Nanobody changes against a Methanosarcina PKD domain-containing protein

Target sequence: SSTKQNPTHKYSKAGKYTVTLKVTNAAGSNTVTKSNYITVTGTSQAPVADFWGWPLSGKAPLKVTFTETSKGSPTSWKWDFGDGKSSTEKSPTHTYSAARTYTVKLTATNAAGSSTKTKWNYIKVAK

Starting nanobody sequence: QVQLVESGGGLVQAGGSLRLSCTASGRTSGISEYAWFRQAPGKEREFLATVEVVDGNTYYMDSVKGRFTISRDKGKNTVYLQMDSLKPEDTAVYYCTAFDSGEFGQQYWGQGTQVTVSS

Computed backbone of the complex, before any changes:
């Protein structure tokens, strides 16, 4: 195992003290930075999901382009568009057909884990 | 047909401020939303902020929230992007965009204005 590095390792929830980690994302890239903060080199860390869509409002049917901007080199994505439909594309285009306000979620995953970003009442579709 | 013309770009020192303007002309009555995007050399175009025409609601990406402010001059079809606390990483061509939510849903883009932030 990659033992806990001193003082940390496996993520170590770093916050614990001082950590030195190595990121193992699907891309495999690594970077070392450490200094009283949580940045690590090559240590696995779950992604930090994030995204945007545009346009955010308009008449039905509304076609919205979503672009993920997650950190942590995700290797897979799962979108919940809030209308009962989903996608696993990295940056999908989705069309909303009913007039209502939709909450959108993106779950981004890499070898270390997953995180979900929720944007409440994000897309507003009018008749 | 809608035309968007950006202005206000230029060279500024890190920590400084710029205000970009975008004037919309033509058949603007169907525009429901304005937005600003930017594109740095060799990078993908990046969404920054948007403002809804009717309700004035705004949304900002985390990378610019607190530093950039999008606003409109009601009645003049002009959209602004106030950019404060600029960093070298903000260097890019900035584009004004508009979405017409009419029957066909149409996006319009300006030609862009260059912003260069020196350290």
């Amino acid at each position: 195992s990659s033992t806990k590095q001193n003082p940390t390792h496996k993520y170590s929830k770093a916050g614990k003290y001082t950590v030195t980690l190595k990121v193992t994302n699907a891309a495999g890239s690594n970077t070392v930075t450490k200094s009283n903060y949580i940045t690590v080199t090559g240590t696995s860390q779950a992604p930090v999901a994030d995204f945007w869509g545009w346009p955010l409002s308009g008449k039905a049917p509304l076609k919205v382009t979503f672009t993920e901007t997650s950190k942590g080199s995700p290797t897979s994505w799962k979108w919940d568009f809030g209308d009962g439909k989903s996608s696993t594309e990295k940056s999908p285009t989705h069309t909303y057909s009913a007039a209502r306000t939709y909450t959108v979620k993106l779950t981004a995953t890499n070898a270390a884990g997953s995180s979900t970003k929720t944007k409440w009442n994000y897309i507003k579709v009018a008749k | 047909q809608v035309q968007l013309v950006e202005s206000g770009g230029g060279l500024v020192q890190a920590g400084g401020s710029l205000r970009l303007s975008c004037t919309a002309s033509g058949r603007t009555s169907g525009i429901s939303e304005y937005a600003w995007f930017r594109q740095a050399p060799g990078k993908e175009r990046e969404f920054l902020a948007t403002v809804e025409v009717v309700d004035g609601n705004t949304y900002y990406m985390d990378s610019v929230k607190g530093r950039f402010t999008i606003s409109r001059d009601k009645g003049k079809n002009t959209v602004y992007l106030q950019m404060d606390s600029l960093k070298p990483e903000d260097t890019a061509v900035y584009y004004c965009t508009a979405f017409d939510s009419g029957e066909f849903g149409q996006q319009y883009w300006g030609q862009g204005t260059q912003v260069t932030v020196s350290s």

The site on this PKD domain-containing protein is mostly strand surface, including Trp52, Trp54, Ser57, Gly58, Leu62, Lys117, Lys119, Tyr122 and Lys124, with Asp50, Pro55 and Leu56 in loops. The nanobody meets it with all three CDRs and part of its framework. Residues are numbered sequentially along each chain, not by an antibody scheme.

All structures and binding outcomes here come from computation, not measurement. Each step alters the parent sequence, the best nanobody so far, and is compared with it.

Step 1, p.Thr50Tyr in CDR2, is predicted to weaken binding. The parent's threonine rests against target Leu56, whereas the variant cannot be placed reliably on the target. A large ring may not fit here. Thr50 stays.

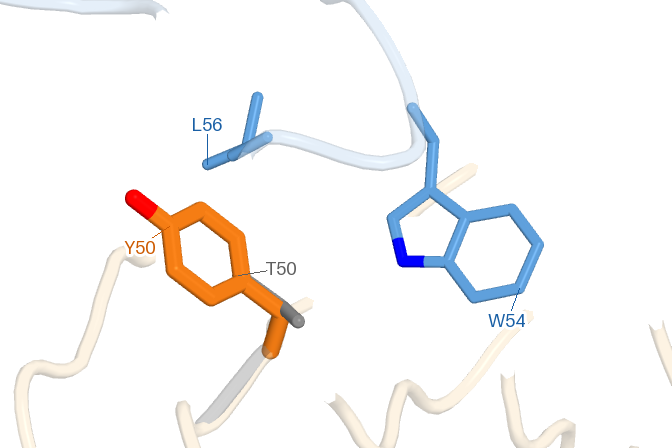
The p.Thr50Tyr variant is overlaid on the parent's pose near target Trp54 and Leu56, with the old side chain gray, the new one orange and target residues blue. Throughout, dashed lines are the polar contacts of just the one model drawn; only those that persist from model to model count as bonds in the text.

Step 2 makes p.Ala35Phe in CDR1, and predicted binding is weaker. Alanine's methyl group lies against target Trp54. Phenylalanine yields no dependable binding pose, plausibly because it takes up space the tryptophan needs. The change is dropped.

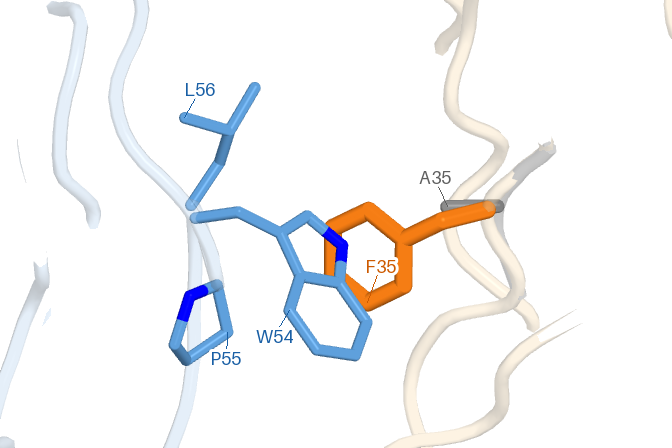
The p.Ala35Phe variant is overlaid on the parent's pose near target Trp54, Pro55 and Leu56.

In step 3, p.Glu33Ser in CDR1 is predicted to strengthen binding. Glutamate hydrogen-bonds to target Trp54, Ser57 and the backbone of Leu56 and Ser57, and packs against Pro55 and Leu56. Serine only grazes Trp54 and Pro55. Meanwhile, binder Glu52 trades its salt bridge with target Lys124 for a hydrogen bond to Ser57. These contacts do not readily explain the gain, though removing one of two nearby carboxylates might ease repulsion. Ser33 enters the parent sequence.

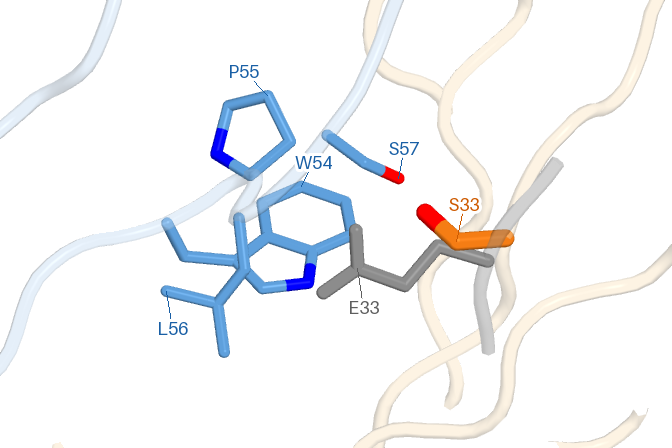
The p.Glu33Ser change is shown with target Trp54, Pro55, Leu56 and Ser57.

Step 4 combines p.Tyr59Glu in CDR2 with p.Phe99Leu in CDR3, and predicted binding is much weaker. In the parent, Tyr59 packs against target Leu56 and Tyr122 and hydrogen-bonds to Lys119, while Phe99 covers target Trp54, Pro55 and Leu62. Without the two rings, no reliable complex emerges. This step cannot divide the loss between the changes, and neither is kept.

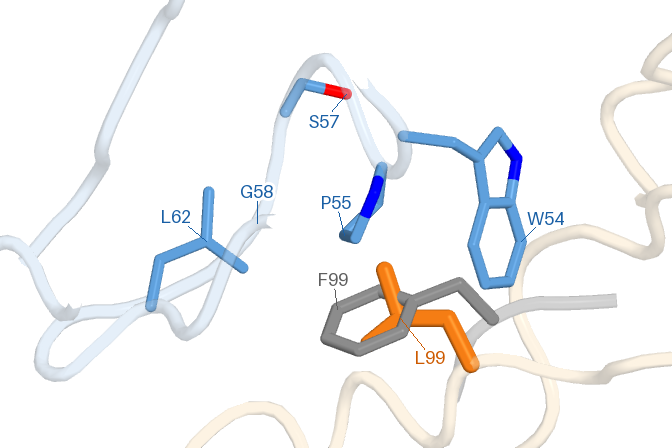
The p.Phe99Leu change is shown with target Trp54, Pro55, Ser57, Gly58 and Leu62.

Step 5 pairs p.Glu52Phe in CDR2 with p.Gln107Thr in CDR3 and is predicted to strengthen binding greatly. Where Glu52 hydrogen-bonded to target Ser57, phenylalanine lies against Leu56, Ser57 and Lys124. Thr107 keeps glutamine's packing on target Trp54 and adds a hydrogen bond to it. Binder Ser32 now touches target Ser57 and hydrogen-bonds to its backbone, and binder Asp55 forms a salt bridge with target Lys124, although binder Tyr59 loses its bond to Lys119. Both the added nonpolar cover and the new polar contacts could contribute, so neither change gets sole credit. Both are carried forward.

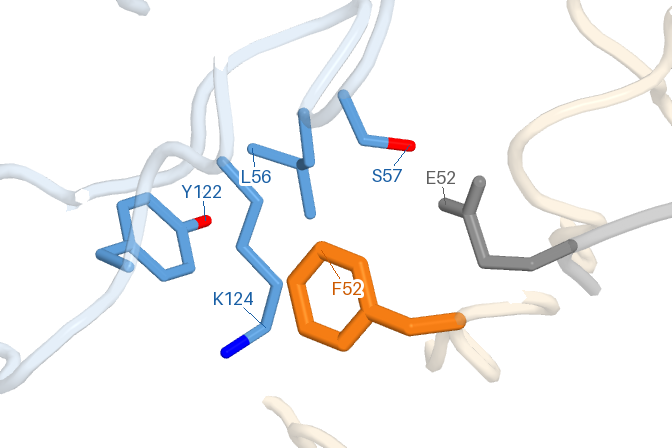
The p.Glu52Phe change is shown with target Leu56, Ser57, Tyr122 and Lys124.

With p.Thr107Ile in step 6, predicted binding is weaker. Isoleucine still packs against target Trp54 but has no hydroxyl to hydrogen-bond with it. Binder Ser32 also lets go of target Ser57, and target Leu56 gains contact with binder Tyr59 while losing binder Thr50. Threonine's hydrogen bond appears to be worth more than extra nonpolar bulk, and Thr107 remains.

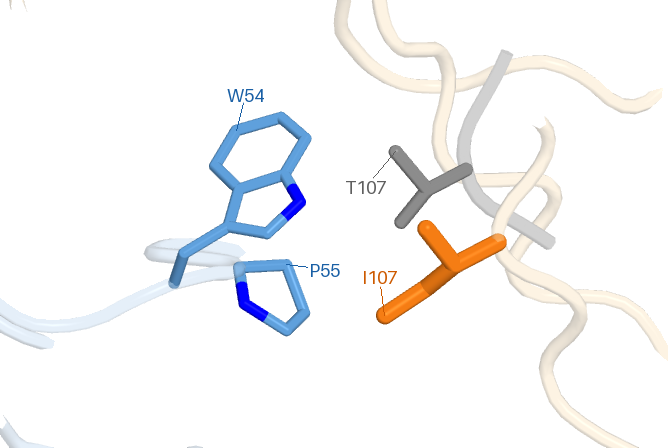
The p.Thr107Ile change is shown with target Trp54 and Pro55.

Step 7, p.Tyr34Phe in CDR1, leaves predicted binding essentially unchanged. Either ring has only marginal contact with target Trp54, so the hydroxyl seems to matter little. Binder Phe37 loses its packing on Trp54 at no evident cost. The parent sequence keeps Tyr34.

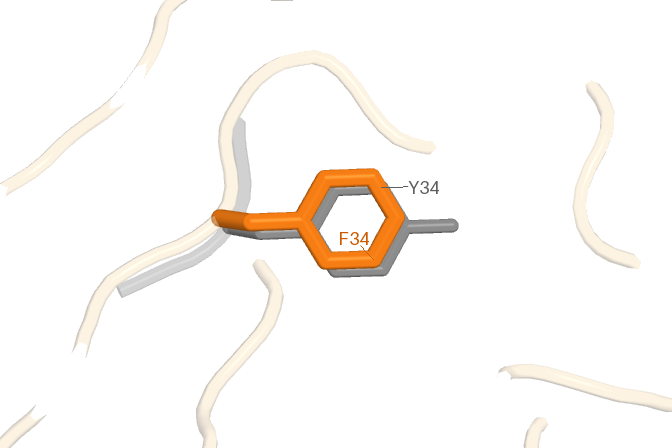
The p.Tyr34Phe change is shown, with no target residue near enough to draw.

After p.Val54Ile in CDR2 in step 8, predicted binding is about the same. Valine and isoleucine both just brush target Lys124, so the extra carbon probably has little to work with. Binder Phe37 again slips off target Trp54. Binder Val54 is retained.

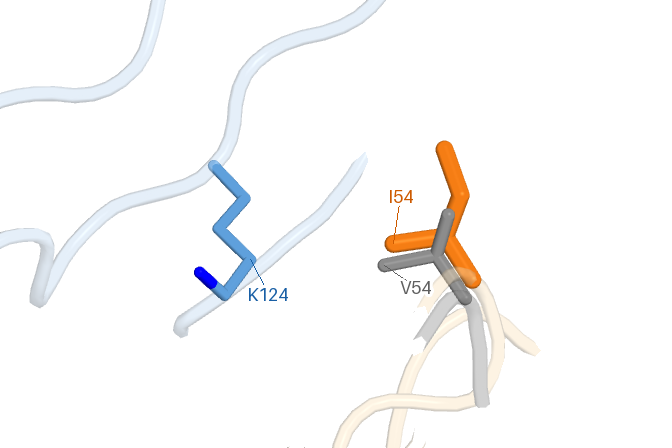
The p.Val54Ile change is shown with target Lys124.

Step 9 makes p.Phe99Leu alone, which is predicted to weaken binding sharply. Phenylalanine spans target Trp54, Pro55 and Leu62, and with leucine no convincing pose is found. Hydrophobicity alone seems insufficient, and the patch probably needs a broad, flat ring. This change could account for the loss in step 4, leaving the effect of p.Tyr59Glu unknown. Phe99 stays.

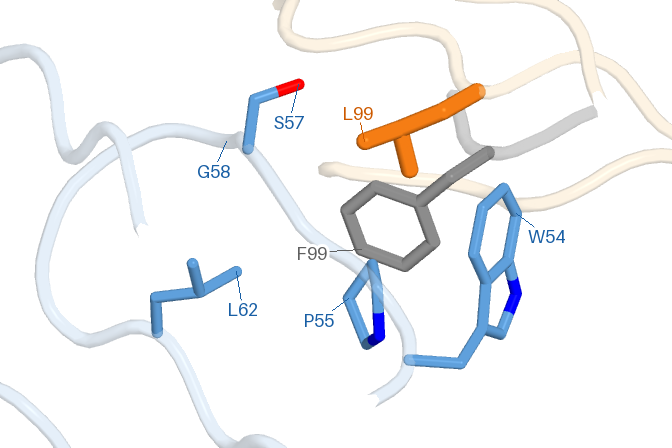
The p.Phe99Leu change is shown with target Trp54, Pro55, Ser57, Gly58 and Leu62.

Step 10 introduces p.Phe52Tyr and p.Asp55Tyr, both in CDR2, and predicted binding is far weaker. Tyr52 keeps phenylalanine's contacts with target Ser57 and Lys124 but loses Leu56. Tyr55 gives up aspartate's salt bridge with target Lys124 and finds no lasting partner. Lost packing, lost charge pairing or both may be responsible. Neither change is adopted.

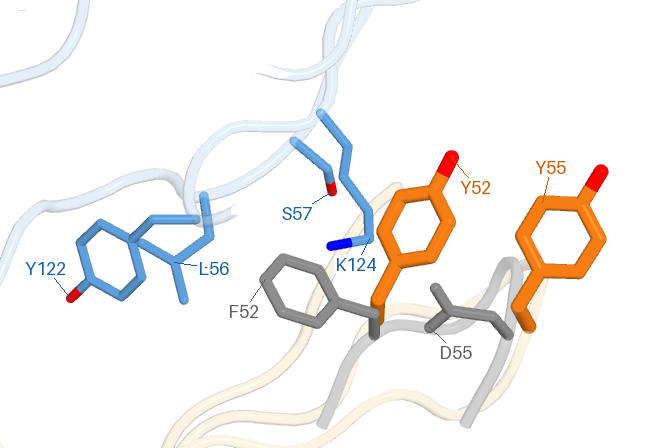
The p.Phe52Tyr and p.Asp55Tyr changes are shown with target Leu56, Ser57, Tyr122 and Lys124.

In step 11, p.Ser33Lys is predicted to weaken binding severely. In this parent, serine lightly touches target Trp54, Leu56 and Ser57, while the lysine variant has no trustworthy pose. A long, positive side chain may be a poor match for backbone NH groups, which need hydrogen-bond acceptors. Lysine is rejected.

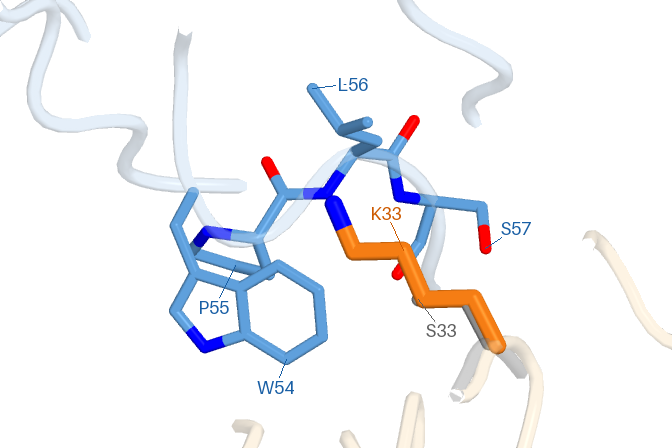
The p.Ser33Lys variant is overlaid on the parent's pose near target Trp54, Pro55, Leu56 and Ser57.

Step 12, p.Ser33Glu, is predicted to strengthen binding. In place of serine's light touch, glutamate packs against target Trp54, Pro55 and Leu56 and hydrogen-bonds to Ser57 and to the backbone of Leu56 and Ser57. The gain comes despite the loss of binder Thr50's packing on target Leu56, binder Asp55's salt bridge with Lys124 and binder Tyr59's bond to the Trp120 backbone. This reverses step 3, so the preferred residue depends on its surroundings. One inference is that Glu33 pays off once binder position 52 is no longer acidic, although position 107 has changed too. Glu33 returns to the parent sequence.

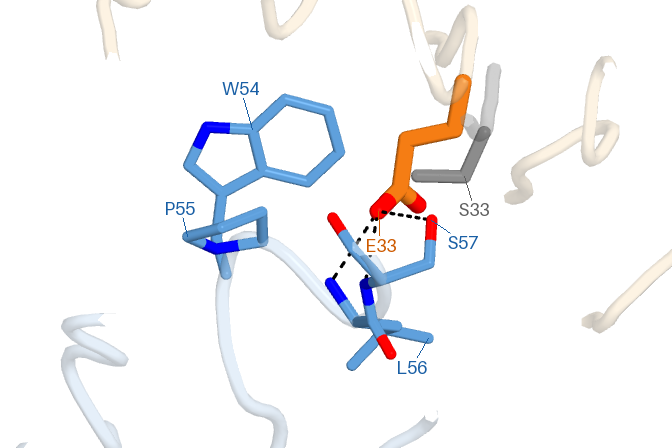
The p.Ser33Glu change is shown with target Trp54, Pro55, Leu56 and Ser57.

Step 13 makes p.Thr50Ile, and predicted binding is weaker. Isoleucine packs against target Trp54 and Leu56, which threonine only skims in this parent. Binder Ser32 gains a hydrogen bond to target Ser57, and binder Asp55 packs and pairs with target Lys124. However, framework residues Phe37 and Phe47 both lose contact with target Trp54. As in step 1, extra bulk may disturb the fit around it. Thr50 is kept.

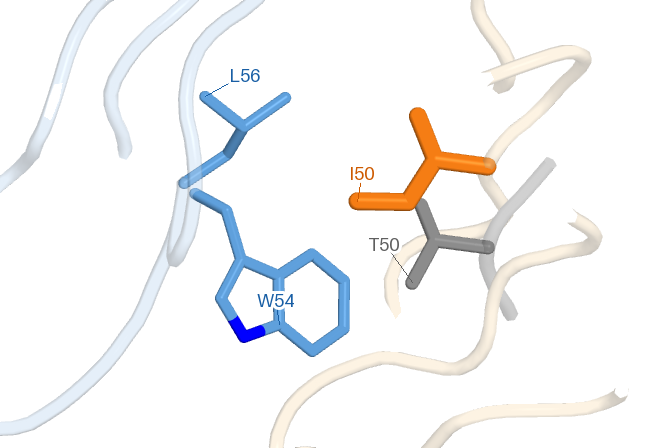
The p.Thr50Ile change is shown with target Trp54 and Leu56.

In step 14, p.Ala35Asp is predicted to weaken binding greatly. Alanine's contact with target Trp54 gives way to a variant with no settled pose. Burying a carboxylate against the indole ring is likely costly, and together with step 2 this suggests a tight, nonpolar space. Ala35 remains.

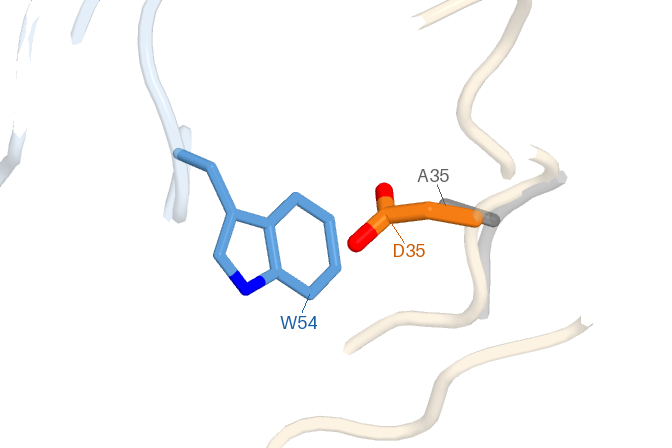
The p.Ala35Asp variant is overlaid on the parent's pose near target Trp54.

With p.Thr97Met in CDR3 in step 15, predicted binding is much weaker. Both side chains pack against target Trp54, but with methionine, binder Phe47 no longer does. The longer chain may shift the tryptophan's fit, though the contacts alone do not explain so large a loss. The change is discarded.

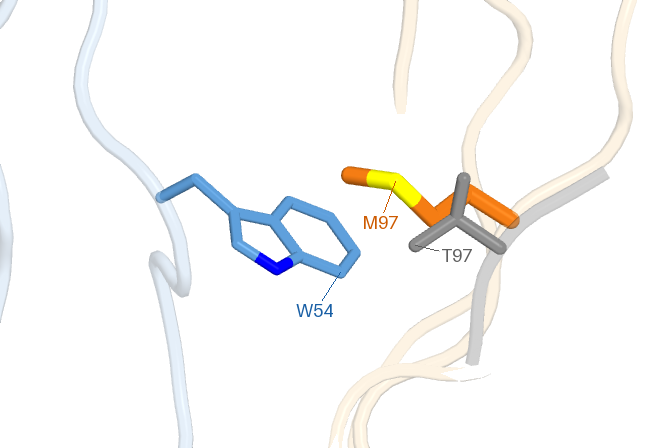
The p.Thr97Met change is shown with target Trp54.

The best design is the one from step 12, which differs from the start by p.Glu52Phe and p.Gln107Thr. Its predicted binding is much stronger than the starting nanobody's, and its interface is modelled with confidence.

Final nanobody sequence: QVQLVESGGGLVQAGGSLRLSCTASGRTSGISEYAWFRQAPGKEREFLATVFVVDGNTYYMDSVKGRFTISRDKGKNTVYLQMDSLKPEDTAVYYCTAFDSGEFGQTYWGQGTQVTVSS

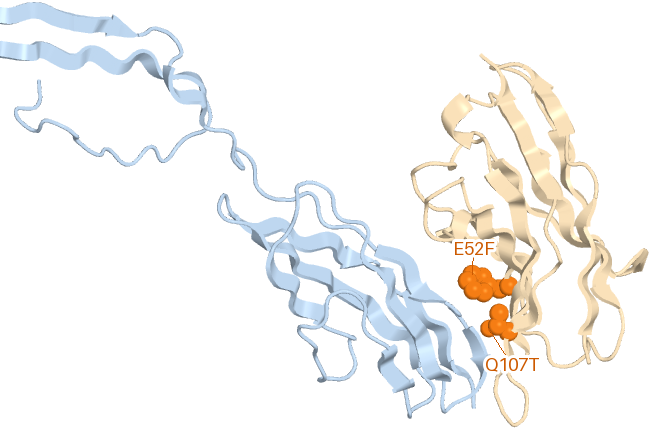
The whole final complex is shown with the target pale blue, the binder pale orange and side chains that differ from the start as orange spheres.

The predictions favor a close-fitting pocket around target Trp54. On the binder, this means a small nonpolar residue at 35, compact threonines at 50 and 97, a threonine hydroxyl at 107 and an aromatic ring at 99 that also reaches target Pro55 and Leu62. Binder Phe37 and Phe47 pack against both target tryptophans, and binder Met61 against Trp52, though these positions were not varied.

Around target Leu56 and Ser57, the predictions favor binder Phe52 together with Glu33, whose carboxylate can accept hydrogen bonds from the backbone. Binder Tyr59 extends the interface to target Lys119 and Tyr122, but its contribution was never isolated. Binder positions 34 and 54 tolerate the conservative swaps tried, without benefit. The predictions argue against added bulk at binder positions 35, 50 and 97, a negative charge at 35, lysine at 33, leucine at 99, isoleucine at 107, and paired tyrosines at 52 and 55.